# Mutational analysis of a minibinder against a DUF695 domain-containing protein

The surface that the binder covers lies on a DUF695 domain-containing protein from Gammaproteobacteria and is assembled from loops, a helical segment and part of a strand. It mixes aliphatic and aromatic side chains with charges of both signs. The binder is a helical miniprotein of 92 residues.

Target sequence: MFGKIFGRNKDKALKEKEVRIVLPEESYTLLEWKKDDLPCIGMLNSGLIGFEHREIFGWHLSVIIDFDDLAEHGMPSEDEQAIVDPFCDQLDEEIKAGGNALFLVRETWNNTRRVVWRVYDPEVAHQHLQYIVDHYRYPRQFDWHMEQDLEWEQADWYFKQLRT

Starting binder sequence: MSLEALMAVRSIERLAASGYISEEQASRMLALVEEADLDAEEMIKFIVFTARLGQEARKRRESGDEGAAMTPEEVMERLEEGLEAIIEESEN

Folding the sequences together gives this model.
Amino acid sequence: MFGKIFGRNKDKALKEKEVRIVLPEESYTLLEWKKDDLPCIGMLNSGLIGFEHREIFGWHLSVIIDFDDLAEHGMPSEDEQAIVDPFCDQLDEEIKAGGNALFLVRETWNNTRRVVWRVYDPEVAHQHLQYIVDHYRYPRQFDWHMEQDLEWEQADWYFKQLRT
Amino acid sequence: MSLEALMAVRSIERLAASGYISEEQASRMLALVEEADLDAEEMIKFIVFTARLGQEARKRRESGDEGAAMTPEEVMERLEEGLEAIIEESEN
């Protein structure tokens, strides 16, 4: 019985030790707080806690969507949610395509919906959002902001809320 | 091509698109990375290193201090040193 050395087995063992990027499974936690005396409701992807390769997704992308049809306290009506929620779901699928982004949080506050991702390639995300604008593929007015944040400082603010 | 390899290529190309290295320097760096034949762990380390270097280059360009900006030659030297350091670390 050969128990000792074949280079082929050693090569397999070395390859099996290789680290690969595994995108974390999404897990949602509801958060509530106050901003400027108005309720803010957020759904946070807590699955990102402990993701080892954060620095790869070094861009913080916020998309802010304006509501047209409001209920109380800066919250959307049920009919408005039926319009905006599918748009948010479509954006999320498209921004995350090809593993380019990680969903972070969806917030509702002061007549707006904010959706936030951690992005690897900011140009890919920007070009897609610009395409949506150029082809009028949005049911509501929106803007976006993108900022480099390799330290995940903006995301860590949300994760600190879970420790309470 | 693996996700890690695609990301490494895109990371180098973005340095050139941002003006931190020339297109010729980016092509040379891509050739060095291909020659190095990095495994997935080494590739991830290189992606992270390149992102941090790009952030440093951006901060120095935006600092407002005369002569603070990194030259393309300095950025290339840092990339080559980073690649060599990653390879050396893995061999030990």

In the starting complex, binder helix 1 reaches from target Arg20 and Ile21, past Ile56 and Phe57, to Tyr120, Asp121 and Pro122. Binder helix 3 runs from target Val19, across His53, Glu55 and Ile56, to Gln148 and Leu150. All structures and effects on binding described here are computed, not measured. Each round makes one mutation in the running best and is judged against it.

## Round 1: M7Q

M7Q, in helix 1, is predicted to be very harmful. Binder Met7 lies against target Ile56, Phe57 and Tyr120, and its backbone hydrogen-bonds to that tyrosine. The glutamine variant cannot be placed reliably, so its contacts are unknown, but a polar amide is probably costly to bury in so hydrophobic a patch. Met7 stays.

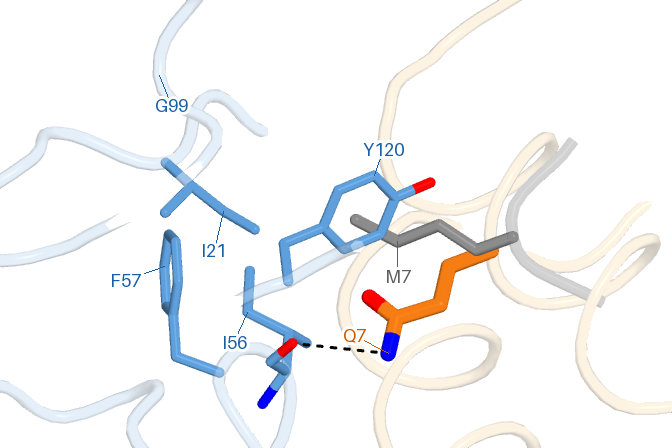
M7Q near target Ile56, Phe57 and Tyr120, with the old side chain in gray, the new one in orange and target residues in blue. Each close-up shows one of several predicted models, with close polar atoms joined by dashes; a bond that most other predictions lack is treated as absent in the text.

## Round 2: Q55L

With Q55L, in helix 3, predicted affinity decreases. Binder Gln55 touches target Leu150, whereas leucine touches both Leu150 and Gln148. Other contacts shift too: binder Ile44 gains target Ile56, while binder Ala40 and Glu41 lose target Arg20 and Val19, respectively. The added packing may not repay these losses, and the mutation is dropped.

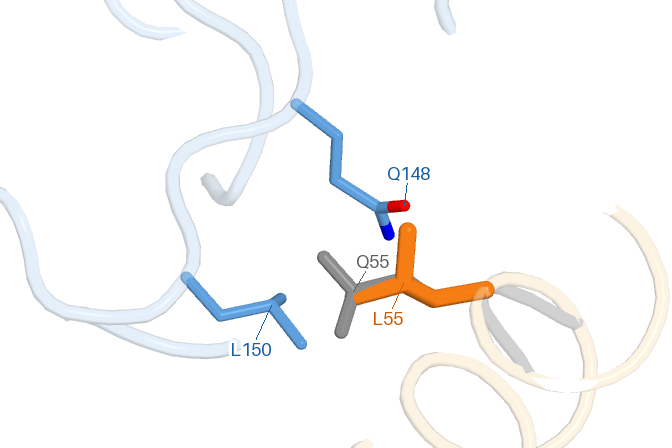
Q55L beside target Gln148 and Leu150, with the old binder laid onto the new pose.

## Round 3: R14E

R14E is expected to hurt greatly. Binder Arg14, in helix 1, donates a hydrogen bond to the backbone of target Tyr120 and rests against Pro122. No dependable arrangement emerges for the variant. Glutamate cannot donate that bond and may be repelled by target Asp121.

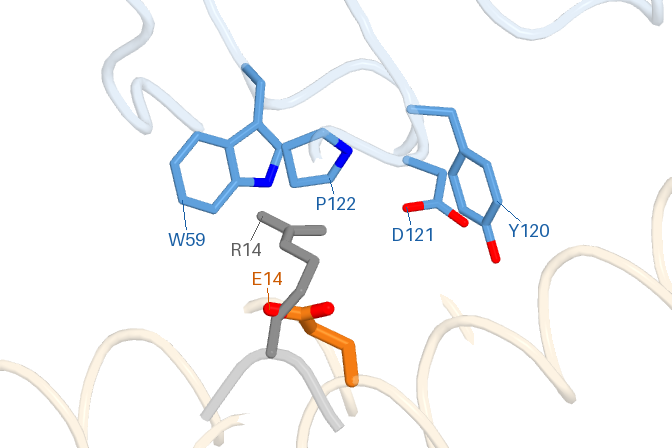
R14E with target Trp59, Tyr120, Asp121 and Pro122.

## Round 4: I44V

The I44V variant is predicted to bind more weakly. From helix 3, binder Ile44 spans target Val19, Arg20, Ile21 and His53. Valine, one carbon smaller, keeps Ile21 and His53 and picks up Ile56, but no longer reaches Val19 or Arg20. Binder Glu4, Ala40 and Glu41 also lose contacts with that pair, suggesting that isoleucine helps seat the target loop.

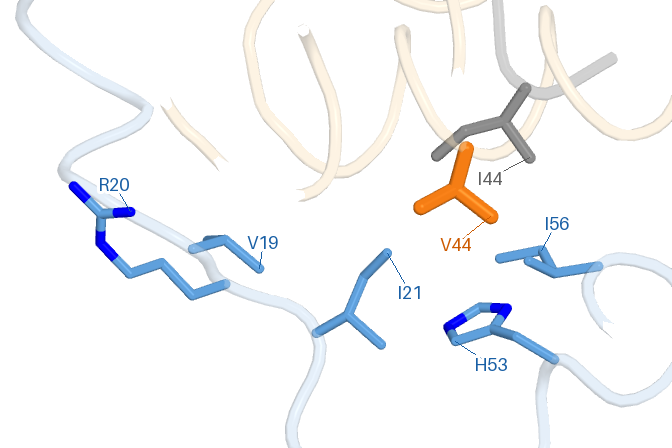
I44V among target Val19, Arg20, Ile21, His53 and Ile56.

## Round 5: R14V

R14V makes the design less likely to bind, by the model. Valine is short and has no side-chain donor to replace the arginine's hydrogen bond to target Tyr120, and the variant's position on the target is uncertain. The penalty is smaller than for glutamate, consistent with losing a useful interaction without adding repulsion.

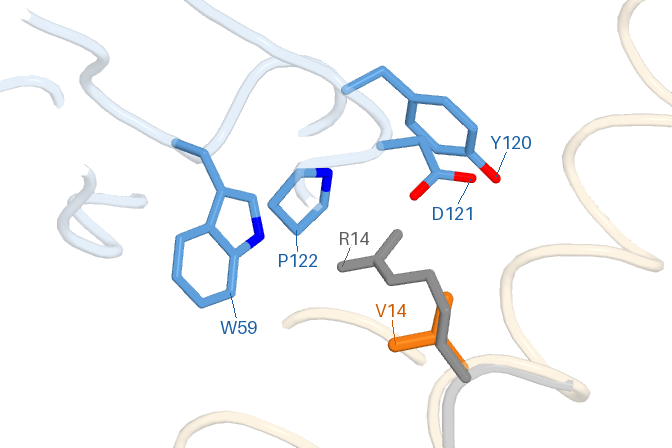
R14V laid onto the earlier design's pose, near target Tyr120, Asp121 and Pro122.

## Round 6: V48A

V48A is predicted to be harmful. Binder Val48, midway along the contact face of helix 3, leans on target Glu55, which alanine only grazes. Even a charged residue offers methylene groups for packing, and alanine is probably too small to cover them.

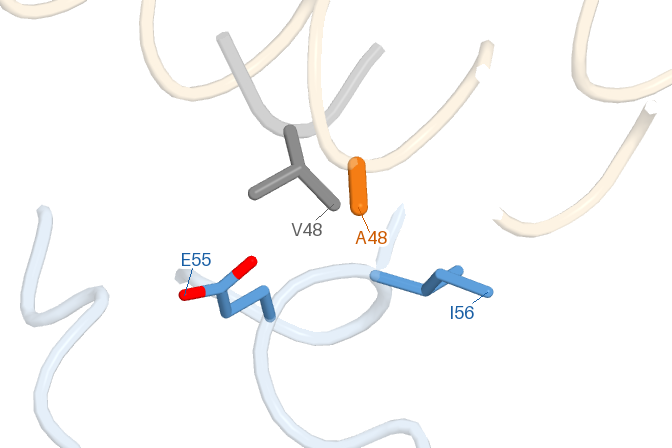
V48A next to target Glu55 and Ile56.

## Round 7: Q55H

Predicted affinity decreases with Q55H. Histidine retains the glutamine's contact with target Leu150 and adds both packing and a hydrogen bond to target Gln148. These gains do not explain the result. As with leucine at this position, a more extensive interface need not be a more favorable one.

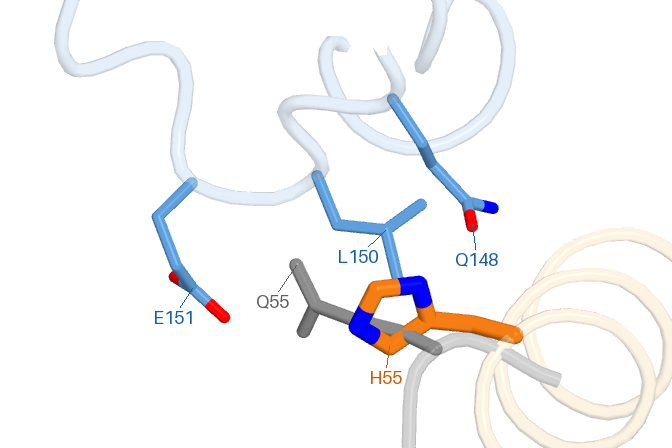
Q55H with target Gln148, Leu150 and Glu151.

## Round 8: A40K

The A40K variant is predicted to bind far more weakly. Binder Ala40 sits at the start of helix 3, against target Arg20. With lysine there, the model settles on no trustworthy complex. A long, positive side chain could both crowd the target loop and repel its arginine.

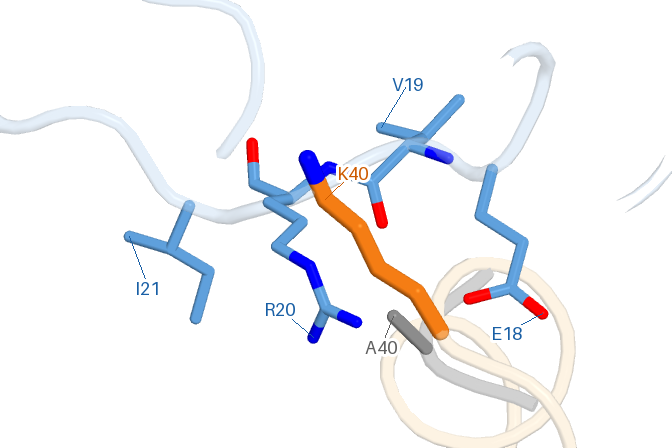
A40K laid onto the earlier design's pose, beside target Val19 and Arg20.

## Round 9: A40I

A40I is expected to hurt. Isoleucine keeps the alanine's contact with target Arg20 and adds target Val19, so the contacts alone do not account for the decline. Both replacements of binder Ala40 suggest that bulk is unwelcome here, with positive charge perhaps an extra cost. The starting design remains the running best.

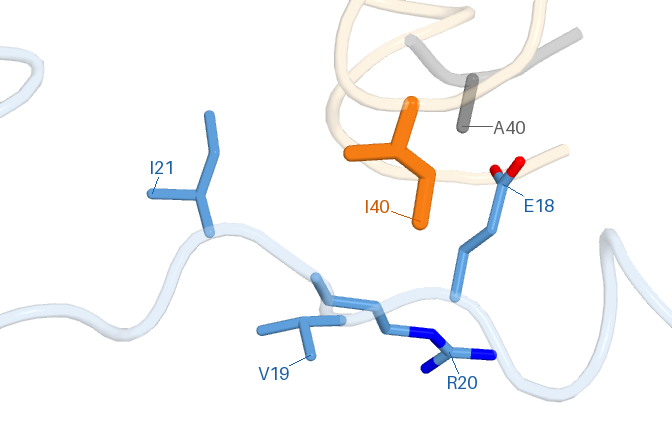
A40I alongside target Glu18, Val19, Arg20 and Ile21.

## Round 10: E4T

E4T, early in helix 1, lowers predicted affinity. Binder Glu4 forms a salt bridge with target Arg20, touches Ile21 and hydrogen-bonds to its backbone. Threonine merely brushes Ile21, and binder Ala40 and Glu41 lose their contacts with the same loop. Glutamate's reach and charge both appear suited to holding this segment.

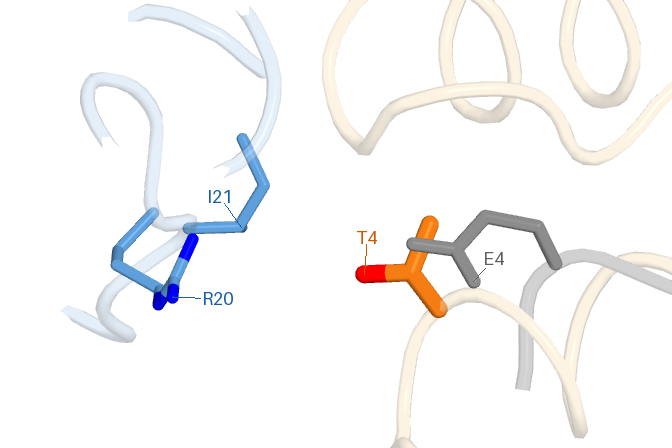
E4T facing target Arg20 and Ile21.

## Round 11: M7F

The M7F variant is predicted to bind much more tightly and becomes the running best. Phenylalanine keeps the methionine's packing against target Ile56 and Tyr120, and the backbone hydrogen bond to Tyr120, but gives up Phe57. Elsewhere, binder Leu3 meets target Ile21, binder Glu4 adds packing against target Arg20, and binder Glu91 forms a salt bridge with target Lys4. A rigid aromatic ring may fill the hydrophobic patch better than flexible methionine and so settle helix 1.

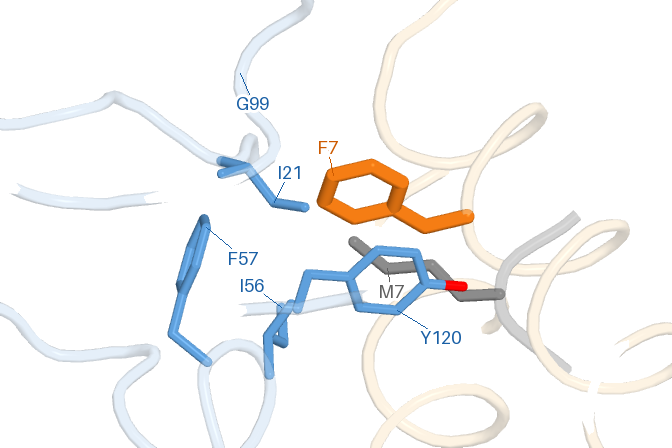
M7F among target Ile21, Ile56, Phe57 and Tyr120.

## Round 12: Q55R

Q55R is predicted to be helpful, making M7F/Q55R the running best. In the M7F background, binder Gln55 already touches target Gln148 and Leu150. Arginine preserves both contacts and adds a salt bridge to target Glu151, while binder Arg52 gives up its own contacts with Leu150 and Glu151. Binder Ile44 also gains target Ile56, and binder Glu81 loses target Met1. Arginine plausibly suits this site by combining a long stem for packing with a positive tip, which neither leucine nor a mostly neutral histidine provides.

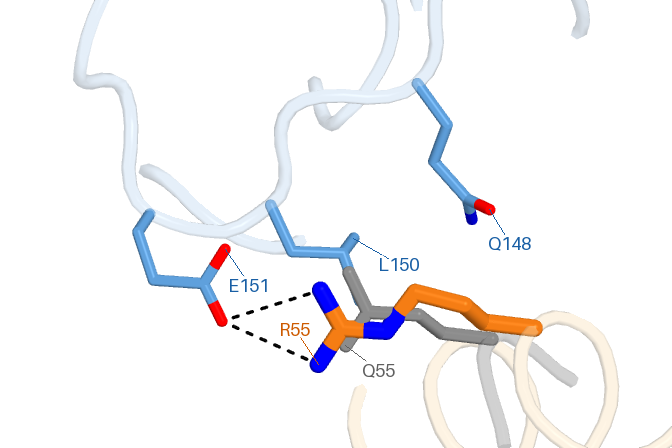
Q55R with target Gln148, Leu150 and Glu151.

## Round 13: A51I

Adding A51I makes binding less likely, by the model. Binder Ala51, in helix 3, scarcely reaches target Gln148 and Leu150, whereas isoleucine lies against Ile56 and Leu150. Binder Phe7 gains target Ile21, but binder Ile44 loses target Ile56. The larger side chain may displace existing packing, and alanine is retained.

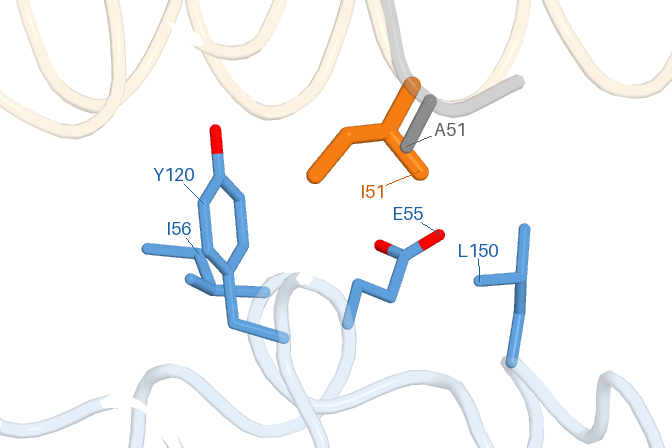
A51I near target Glu55, Ile56, Tyr120 and Leu150.

## Round 14: S18L

S18L is predicted to be harmful. Neither serine nor leucine makes lasting contact with the target from this position in helix 1. One turn away, however, binder Arg14 loses its hydrogen bond to target Tyr120 and its packing against Asp121, and touches Pro122 instead. The effect therefore seems indirect, and Ser18 stays.

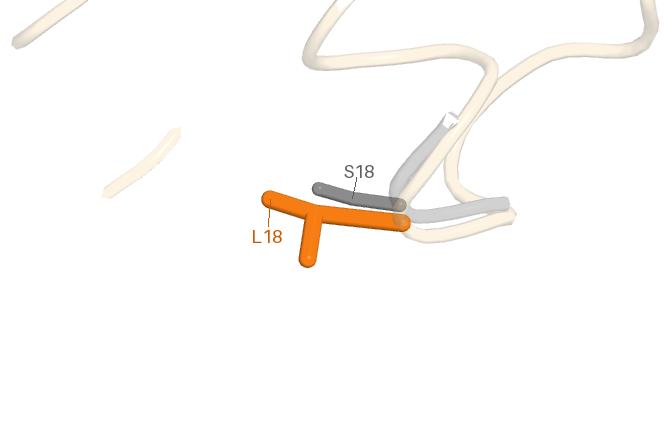
S18L, with no target residue close enough to be drawn.

## Round 15: R10E

Predicted affinity decreases sharply with R10E. Binder Arg10, in helix 1, lies against target Tyr120. Glutamate keeps that contact but brings a negative charge close to target Asp121, against which binder Arg14 no longer packs. Repulsion is the likely cause, echoing the glutamate substitution at binder position 14.

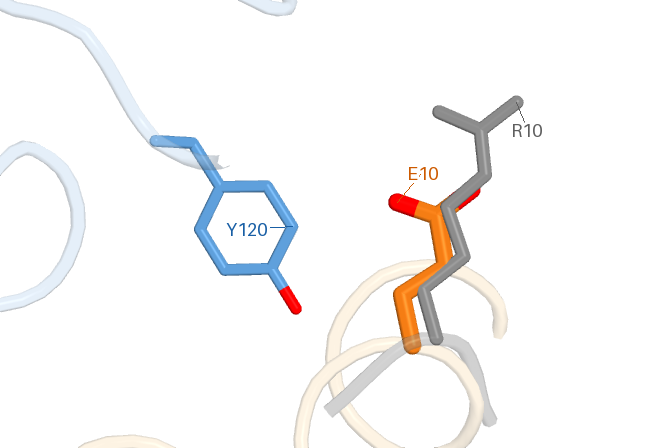
R10E beside target Tyr120.

## Round 16: F7L

F7L is expected to hurt severely. Leucine retains the packing and backbone hydrogen bond with target Tyr120 but loses target Ile56. Binder Glu4 also stops packing against target Arg20, and binder Arg14 loses its salt bridge to target Asp121. Hydrophobicity alone seems insufficient: methionine and phenylalanine both span Ile56 and Tyr120, whereas the shorter, branched leucine does not.

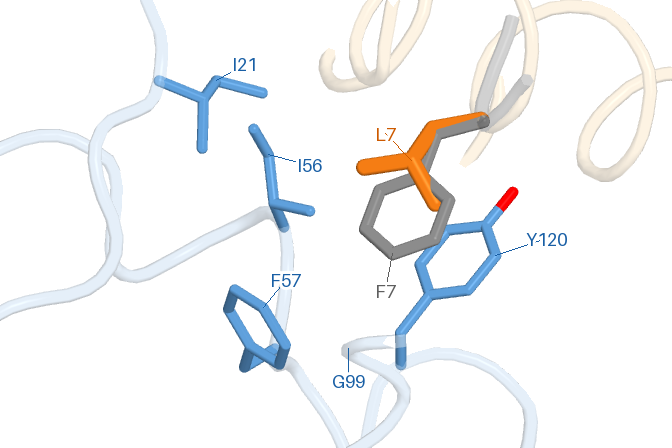
F7L among target Ile21, Ile56, Phe57 and Tyr120.

## The M7F/Q55R design

The best design overall is M7F/Q55R, which is predicted to bind much more tightly than the starting design and has a confidently modelled interface.

Final binder sequence: MSLEALFAVRSIERLAASGYISEEQASRMLALVEEADLDAEEMIKFIVFTARLGREARKRRESGDEGAAMTPEEVMERLEEGLEAIIEESEN

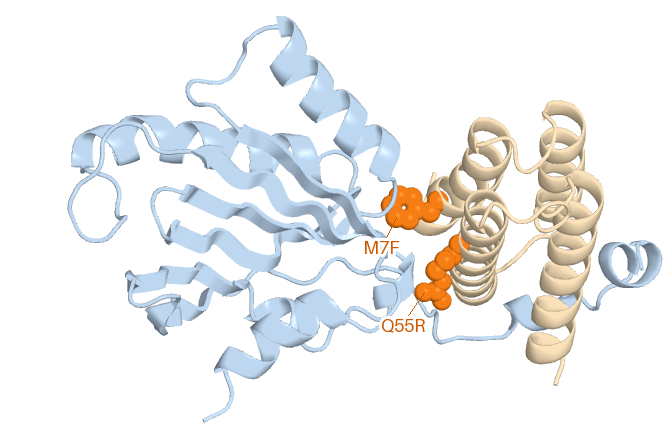
The whole final complex, with the target in pale blue, the binder in pale orange and the M7F/Q55R side chains as orange spheres.

On binder helix 1, the predictions favor a large hydrophobic residue at position 7 that spans target Ile56 and Tyr120, with phenylalanine the best of those tried. They also favor Glu4 against target Arg20 and Ile21, and arginines at positions 10 and 14 near target Tyr120 and Asp121.

On binder helix 3, they favor isoleucine at 44 against the target loop from Val19 to Ile21, valine at 48 against target Glu55, small residues at 40 and 51, and arginine at 55 to pair with target Glu151. Binder helices 2 and 4 also contact the target's N-terminal segment in the final model, but their contribution is untested.

The predictions most strongly disfavor glutamine or leucine at binder position 7, negative charge at 10 or 14, and lysine at 40. They also weigh against shortening the side chains at 4, 14, 44 or 48, adding hydrophobic bulk at 18, 40 or 51, and placing leucine or histidine at 55, even where such a mutation adds contacts.